# Side-chain edits to a minibinder against a Burkholderia antitoxin-like protein

The target is an antitoxin Xre/MbcA/ParS-like toxin-binding domain-containing protein from the Burkholderia cepacia complex, or possibly one domain of it.

Target sequence: MIAGAVRREVTRQLLMIESQRESDSLRAVRAYARKVFGSTAIADRGLQRPSVRLGGESPVTWLQHHNDPAEVYGALDAIAYGTPV

Starting binder, 94 residues: HLSLRELRRIQRRLSRRIRRLKRRYRRAERRVNKAAGEYEEAKEEHGEEAPETKEALARFIRQARKAIRVAEELWATFDEMHDVQDRIEEAVAQ

Computed backbone of the complex, before any changes:
Amino acid sequence: MIAGAVRREVTRQLLMIESQRESDSLRAVRAYARKVFGSTAIADRGLQRPSVRLGGESPVTWLQHHNDPAEVYGALDAIAYGTPV
Amino acid sequence: HLSLRELRRIQRRLSRRIRRLKRRYRRAERRVNKAAGEYEEAKEEHGEEAPETKEALARFIRQARKAIRVAEELWATFDEMHDVQDRIEEAVAQ
């Protein structure tokens, strides 16, 4: 009884921490996309577009599944600046 | 079927076009913001129905239409770059 409640609370705290970290990553990536694409509308579309570079996932989906924005920044740079892959 | 070399050549062309379109969009956005400010000033000073306010509104609408056309060109060019990047990724993976 008590052990189960403690475990559930610890699990909840870990999920909240992980969710906040992912939210921060998405926020940063969205801000970067708006900067490099020059338009909020274009950036939002680009964040939803799947790409081969991201294994068929969009930038938003990638961040949800991998919690690592490094590949997303590379993908955005390739589109915005035409950097070689 | 385009070669990797041809794809990278297209990529460079699109990159230059994107830079030009971004500059055009920034200029268009400034003109929209200026026209929007002039409309708000005219509305405050003369009222919404005054000839001066209607003329300012018409200028704002004209600038907004120009900005939309530039945004559409930029959007289409980013779409082309997306396609080229996917093709390059596929070619490199071979």

The site spans helices and loops of the target. It offers hydrophobic side chains (F37, I42, V52, I79, V85), arginines (R45, R49, R53) and accessible backbone. The binder meets it mainly with helix 2, while helix 1 adds hydrogen bonds to the target backbone.

All structures and binding outcomes here are computed, and none is measured. Each variant is compared with the parent sequence, meaning the best design so far, and edits always refer to binder positions.

1. H82W enlarges a helix 2 histidine that rests against target R49 and I79. On this prediction, the edit would make binding weaker. The variant has no reliable pose, so its contacts are unknown, but the indole may be too bulky for this spot.

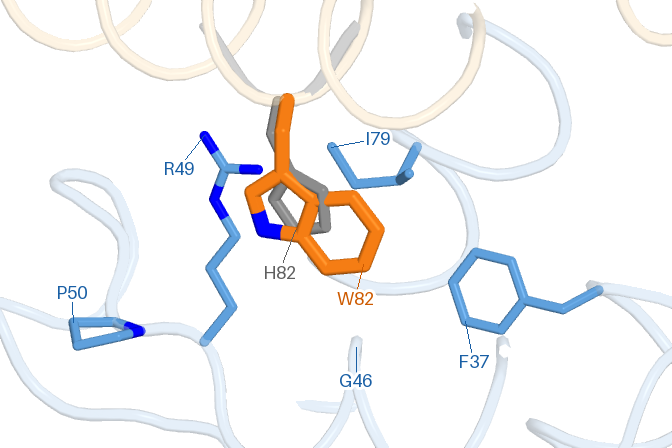
H82W overlaid on the parent pose near target R49 and I79, with the old side chain gray, the new one orange and target residues blue. Dashes in these pictures mark polar contacts in a single prediction; the description keeps to bonds found in a majority of the models.

2. F78Q replaces a helix 2 ring that contacts target F37, I42 and I79. The predicted classification is affinity-reducing. No dependable complex emerges, plausibly because a polar amide is a poor partner for this hydrophobic patch.

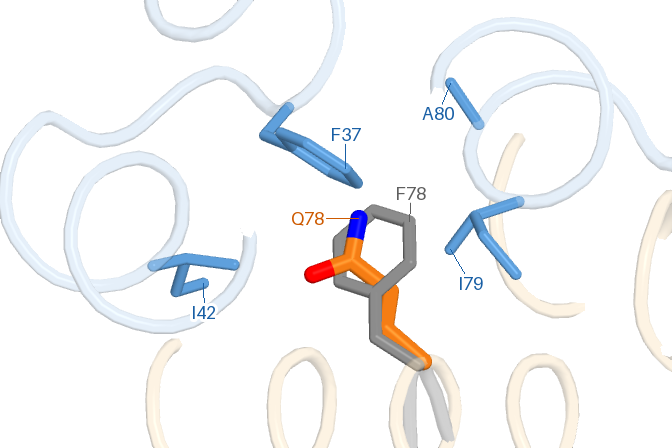
F78Q overlaid on the parent pose near target F37, I42 and I79.

3. F78V puts a small, branched hydrophobic residue at the same patch. The edit is expected to disfavor binding. The binder's placement is uncertain, but the result suggests that hydrophobicity is insufficient without the ring's reach or shape.

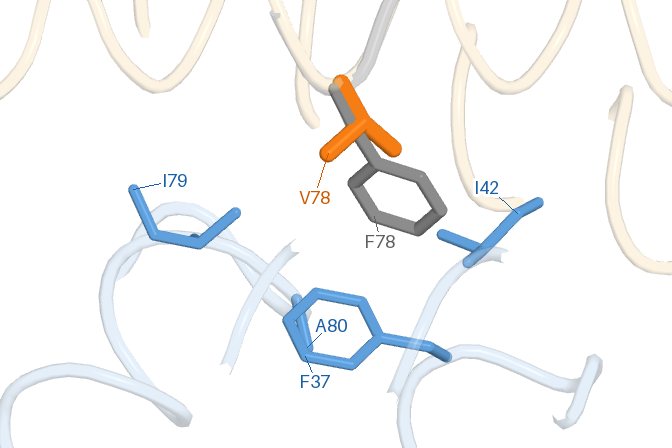
F78V on the parent pose, facing target F37, I42 and I79.

4. H82A/D86R changes the histidine beside target R49 and I79, along with an aspartate that hydrogen-bonds to the backbone of target V52. As modelled, the pair would weaken binding. No clear pose results. Lost packing or a positive charge near the target's arginines could be responsible.

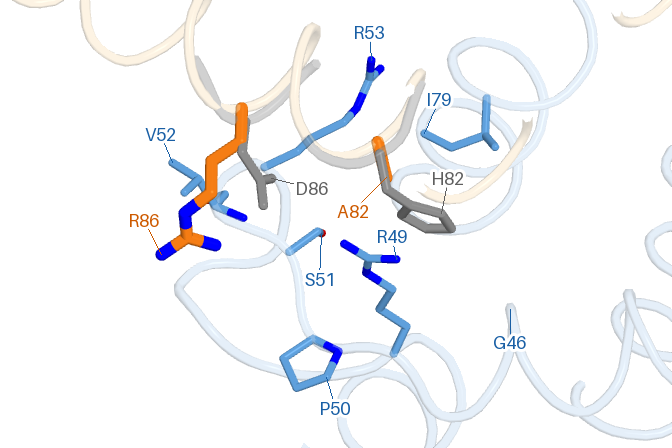
H82A/D86R on the parent pose, with target R49, V52, R53 and I79.

5. M81Y replaces a helix 2 methionine lying against target I79 and G82. The variant is computed to be affinity-reducing. Its contacts cannot be assigned, though a rigid ring may fit this surface less easily than a flexible chain.

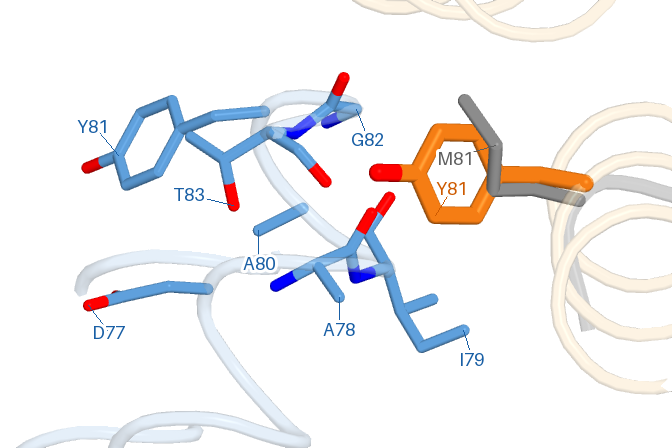
M81Y overlaid on the parent pose near target I79 and G82.

6. K22Y alters a helix 1 lysine that touches target F37 and hydrogen-bonds to the backbone of target V36. The edit is predicted to work against binding. The pose is unresolved, and tyrosine may be unable to reproduce the lysine's bond.

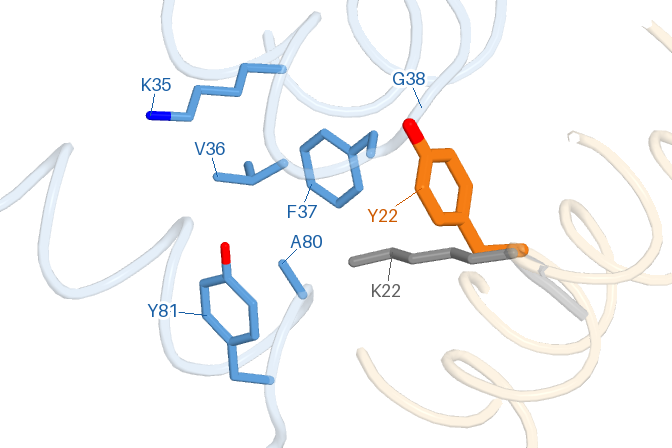
K22Y on the parent pose, beside target V36 and F37.

7. W75K/F78Q replaces a tryptophan resting on target R45 and the ring covering target F37, I42 and I79. On this prediction, binding would be weaker. No trustworthy pose is found. F78Q is already unfavorable alone, so the pair says little about W75K.

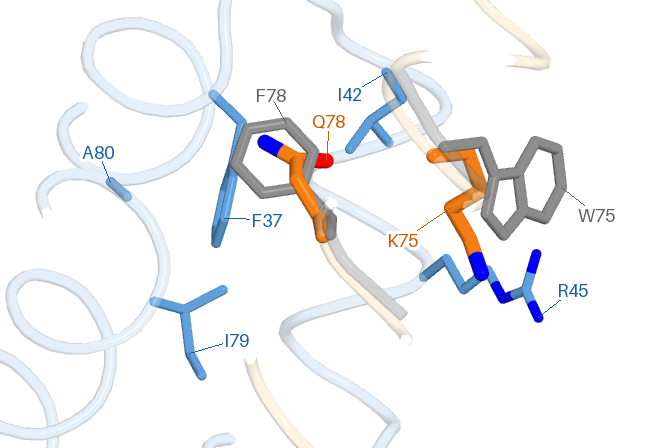
W75K/F78Q on the parent pose, with target F37, I42, R45 and I79.

8. W75K/H82S combines the same edit beside target R45 with shortening of the histidine on target R49 and I79. The computed classification is affinity-reducing. The complex is poorly defined. Serine probably gives up packing, although neither edit is tested alone.

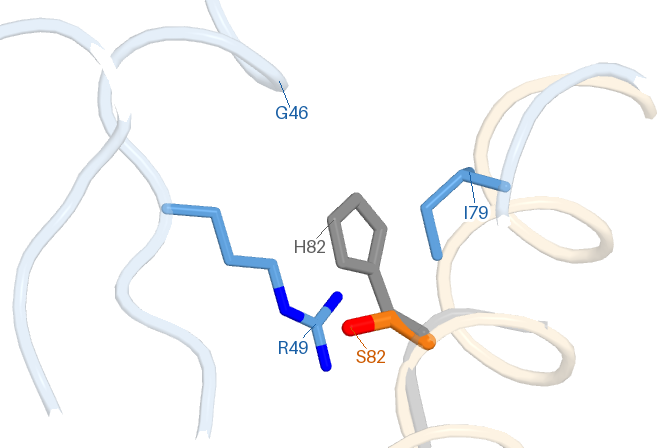
H82S overlaid on the parent pose near target G46, R49 and I79.

9. L74V/E89S shortens a leucine touching target I42 and a glutamate lying against target V52, R53 and V85. Together the edits are expected to disfavor binding. The binder finds no settled position, perhaps because two distant parts of helix 2 lose contact at once. The starting design remains the parent sequence.

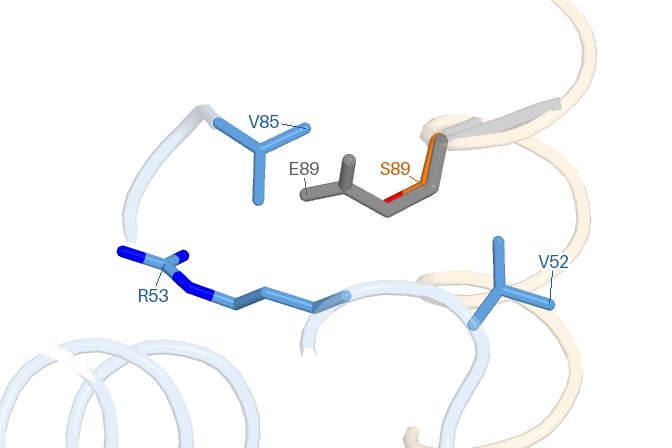
E89S on the parent pose, facing target V52, R53 and V85.

10. I88L moves the branch point of a side chain that touches target V85, late in helix 2. As modelled, the edit would make binding stronger, and it is carried forward. Leucine keeps that contact, and binder V92 now reaches the same valine. The new shape may let this end of the helix sit more snugly.

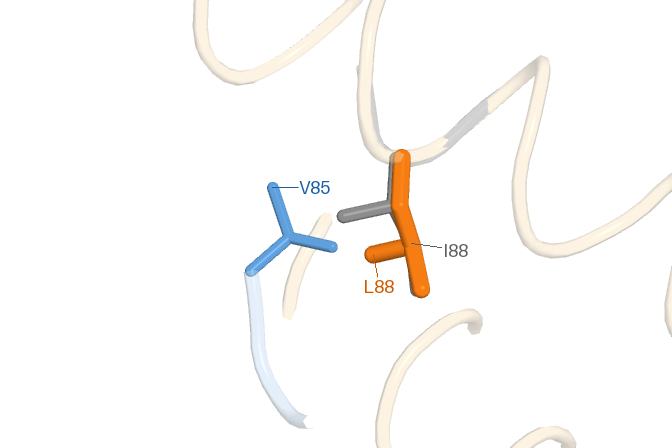
I88L beside target V85, with the old binder laid onto the new pose.

11. A71E lengthens a helix 2 alanine that only grazes target I42. The predicted classification is strongly affinity-enhancing, and the variant becomes the parent sequence. The glutamate lies against target S39 and hydrogen-bonds to it, while binder E89 gains a salt bridge with target R53. A new polar anchor at the edge of the site probably steadies the helix.

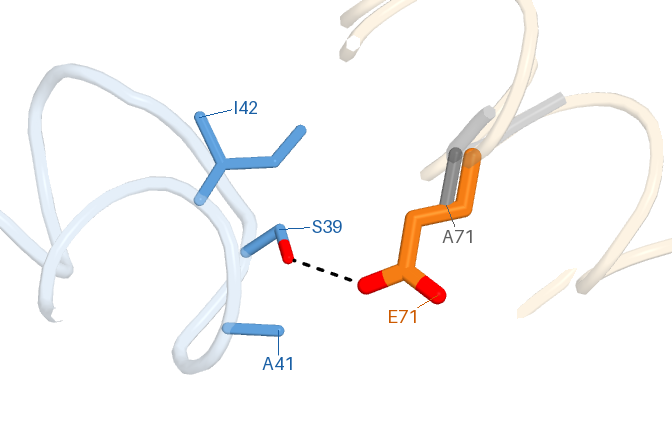
A71E with target S39, A41 and I42.

12. I18F enlarges a helix 1 residue in marginal contact with target I79 and A80. The edit is predicted to disfavor binding strongly. The ring reaches target F37, and binder F78 gains contact with target G46. However, binder Q11 and S15 lose their hydrogen bonds to the backbone of target T83 and Y81, and binder Y25 leaves target G38. The added bulk seems to displace helix 1.

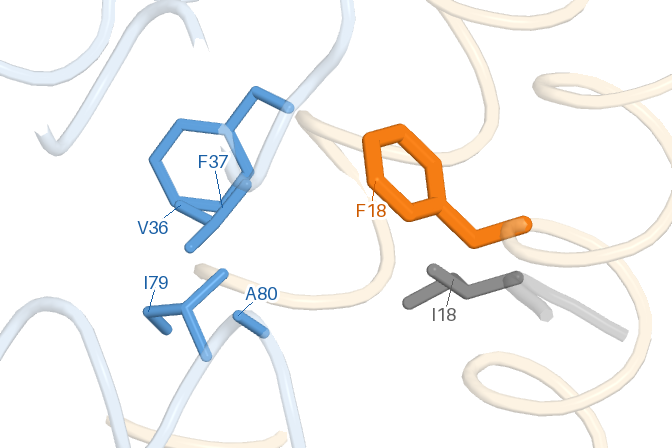
I18F with target V36, F37, I79 and A80.

13. L74I/D83L reshapes the leucine on target I42 and removes an aspartate paired with target R49. On this prediction, binding would be much weaker. No reliable pose remains. Losing the salt bridge is a plausible cause, but isoleucine's branching may also contribute.

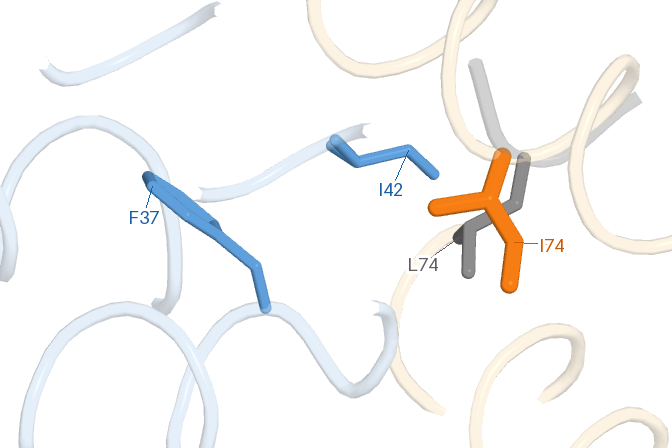
L74I overlaid on the parent pose near target F37 and I42.

14. F78I/D79N changes the ring on target F37, I42 and I79, and an aspartate that forms salt bridges with target R45 and R49. The pair is computed to be strongly affinity-reducing. Isoleucine retains only target F37, and asparagine hydrogen-bonds to target R49 without pairing charges. Binder E71 gains contact with target I42, but binder W75 loses contacts and binder E89 loses its salt bridge. Thinner packing and lost charge attraction may both matter.

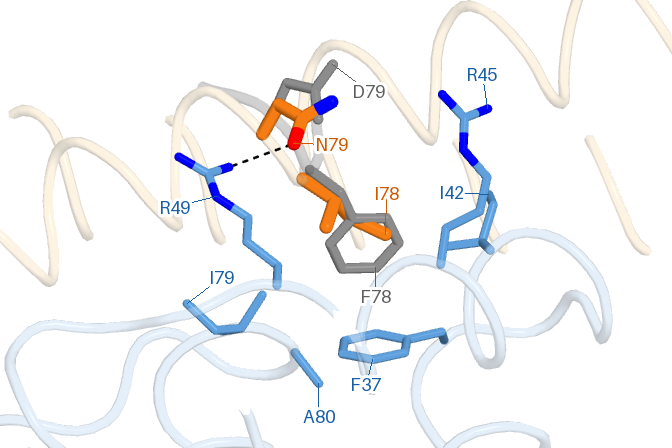
F78I/D79N with target F37, I42, R45, R49 and I79.

15. F78D puts a short acid in place of the ring on target F37, I42 and I79. The edit is expected to weigh heavily against binding. No convincing complex forms, probably because burying a charge in this hydrophobic patch is costly.

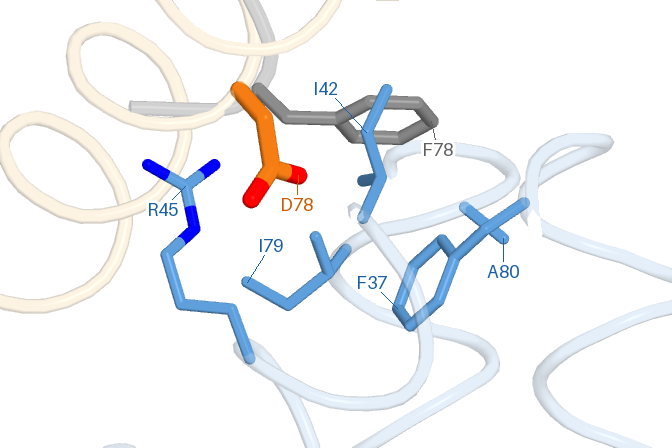
F78D on the parent pose, with target F37, I42, R45 and I79.

16. M81F/E89L replaces the methionine on target I79 and G82, and the glutamate that touches target V52 and V85 and pairs with target R53. As modelled, the edits would weaken binding greatly. The pose is indeterminate. Leucine cannot keep the salt bridge, and the ring may fit poorly, as suspected for M81Y.

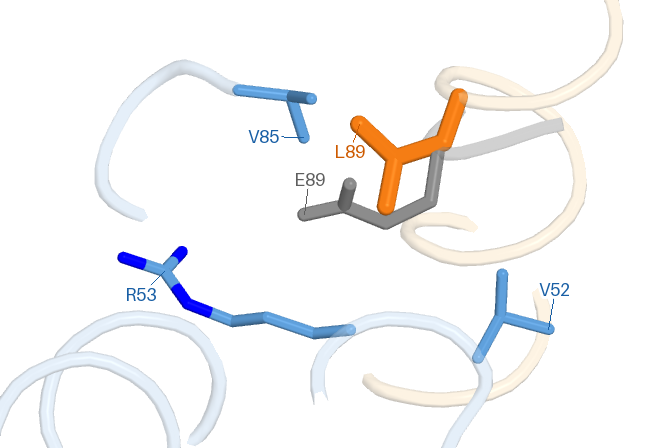
E89L overlaid on the parent pose near target V52, R53 and V85.

17. I68D/W75G changes an isoleucine with no consistent target contact, and a tryptophan that covers target A41, I42 and R45 and hydrogen-bonds through its backbone to that arginine. The predicted classification is affinity-enhancing, and both edits are kept. The aspartate makes no lasting contact either, glycine only brushes target I42 and R45, and binder E71 now touches target I42. Removing the indole may make room, or the added acid may suit the arginine-rich site, but the contacts do not settle which edit helps.

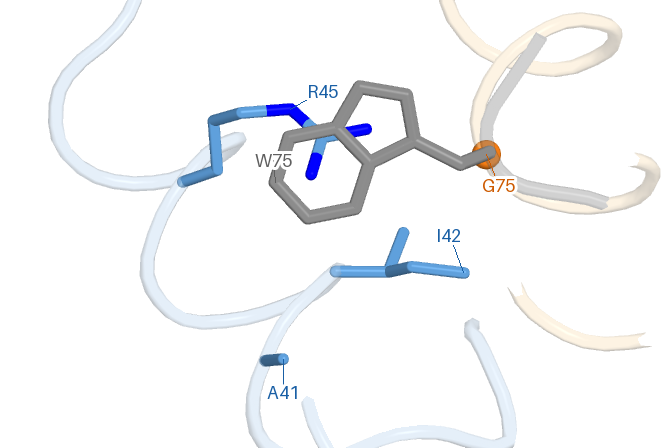
W75G with target A41, I42 and R45.

18. E71V replaces the glutamate that hydrogen-bonds to target S39 and touches target I42. The edit is predicted to disfavor binding strongly. Valine still meets target I42, but both it and binder Y25 lose contact with target S39. Binder F78 gains packing with target A80, and binder Q85 a hydrogen bond to the backbone of target T83, yet these apparently cannot replace the polar anchor.

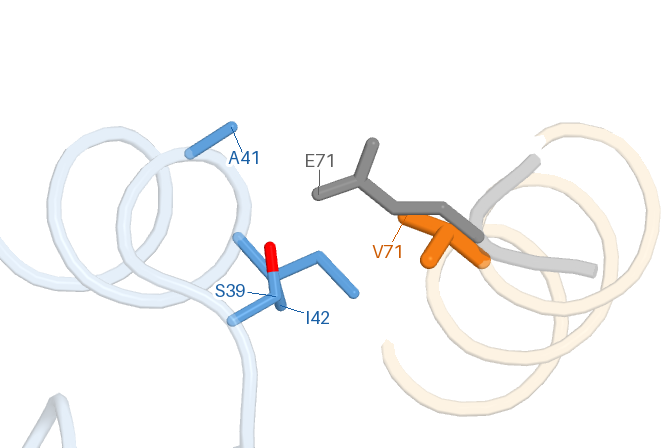
E71V with target S39, A41 and I42.

19. L74R puts a long, charged side chain in place of the leucine on target I42. On this prediction, binding would be weaker, so the parent sequence stands. Arginine keeps that contact and hydrogen-bonds to the backbone of target F37 and G38. Meanwhile, binder K22 loses its bond to target V36, and binder Y25 leaves target G38 and S39. The arginine appears to compete with helix 1 for this stretch of the target.

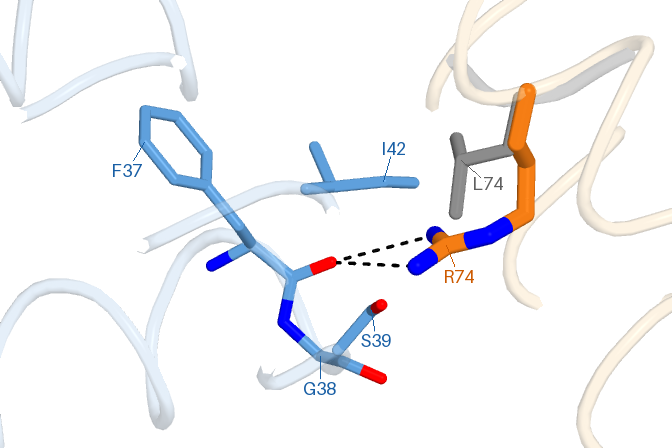
L74R with target F37, G38, S39 and I42.

The best design overall carries I68D/A71E/W75G/I88L. It is predicted to bind much more strongly than the starting design, and its interface is modelled with confidence.

Final sequence: HLSLRELRRIQRRLSRRIRRLKRRYRRAERRVNKAAGEYEEAKEEHGEEAPETKEALARFIRQARKADRVEEELGATFDEMHDVQDRLEEAVAQ

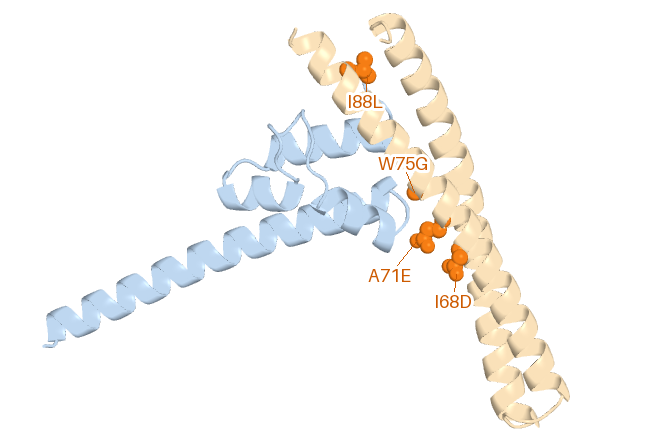
The whole final complex, with the target pale blue, the binder pale orange and side chains that differ from the start as orange spheres.

For this target, the predictions favor phenylalanine at binder position 78, against target F37, I42 and I79, supported by binder L74, M81 and H82. Around this core they favor acids: binder E71 hydrogen-bonds to target S39, and binder D79, D83 and E89 pair with the target's arginines, although those three are tested only in double edits. Leucine suits binder position 88, beside target V85, and tryptophan at binder position 75 is dispensable, at least alongside I68D.

The predictions argue against smaller or polar residues at binder position 78, valine at 71, aromatic rings at 81 and tryptophan at 82. They also favor preserving the hydrogen bonds from binder Q11, S15 and K22 to the target backbone, since edits that add local contacts at the expense of these bonds are predicted to weaken binding.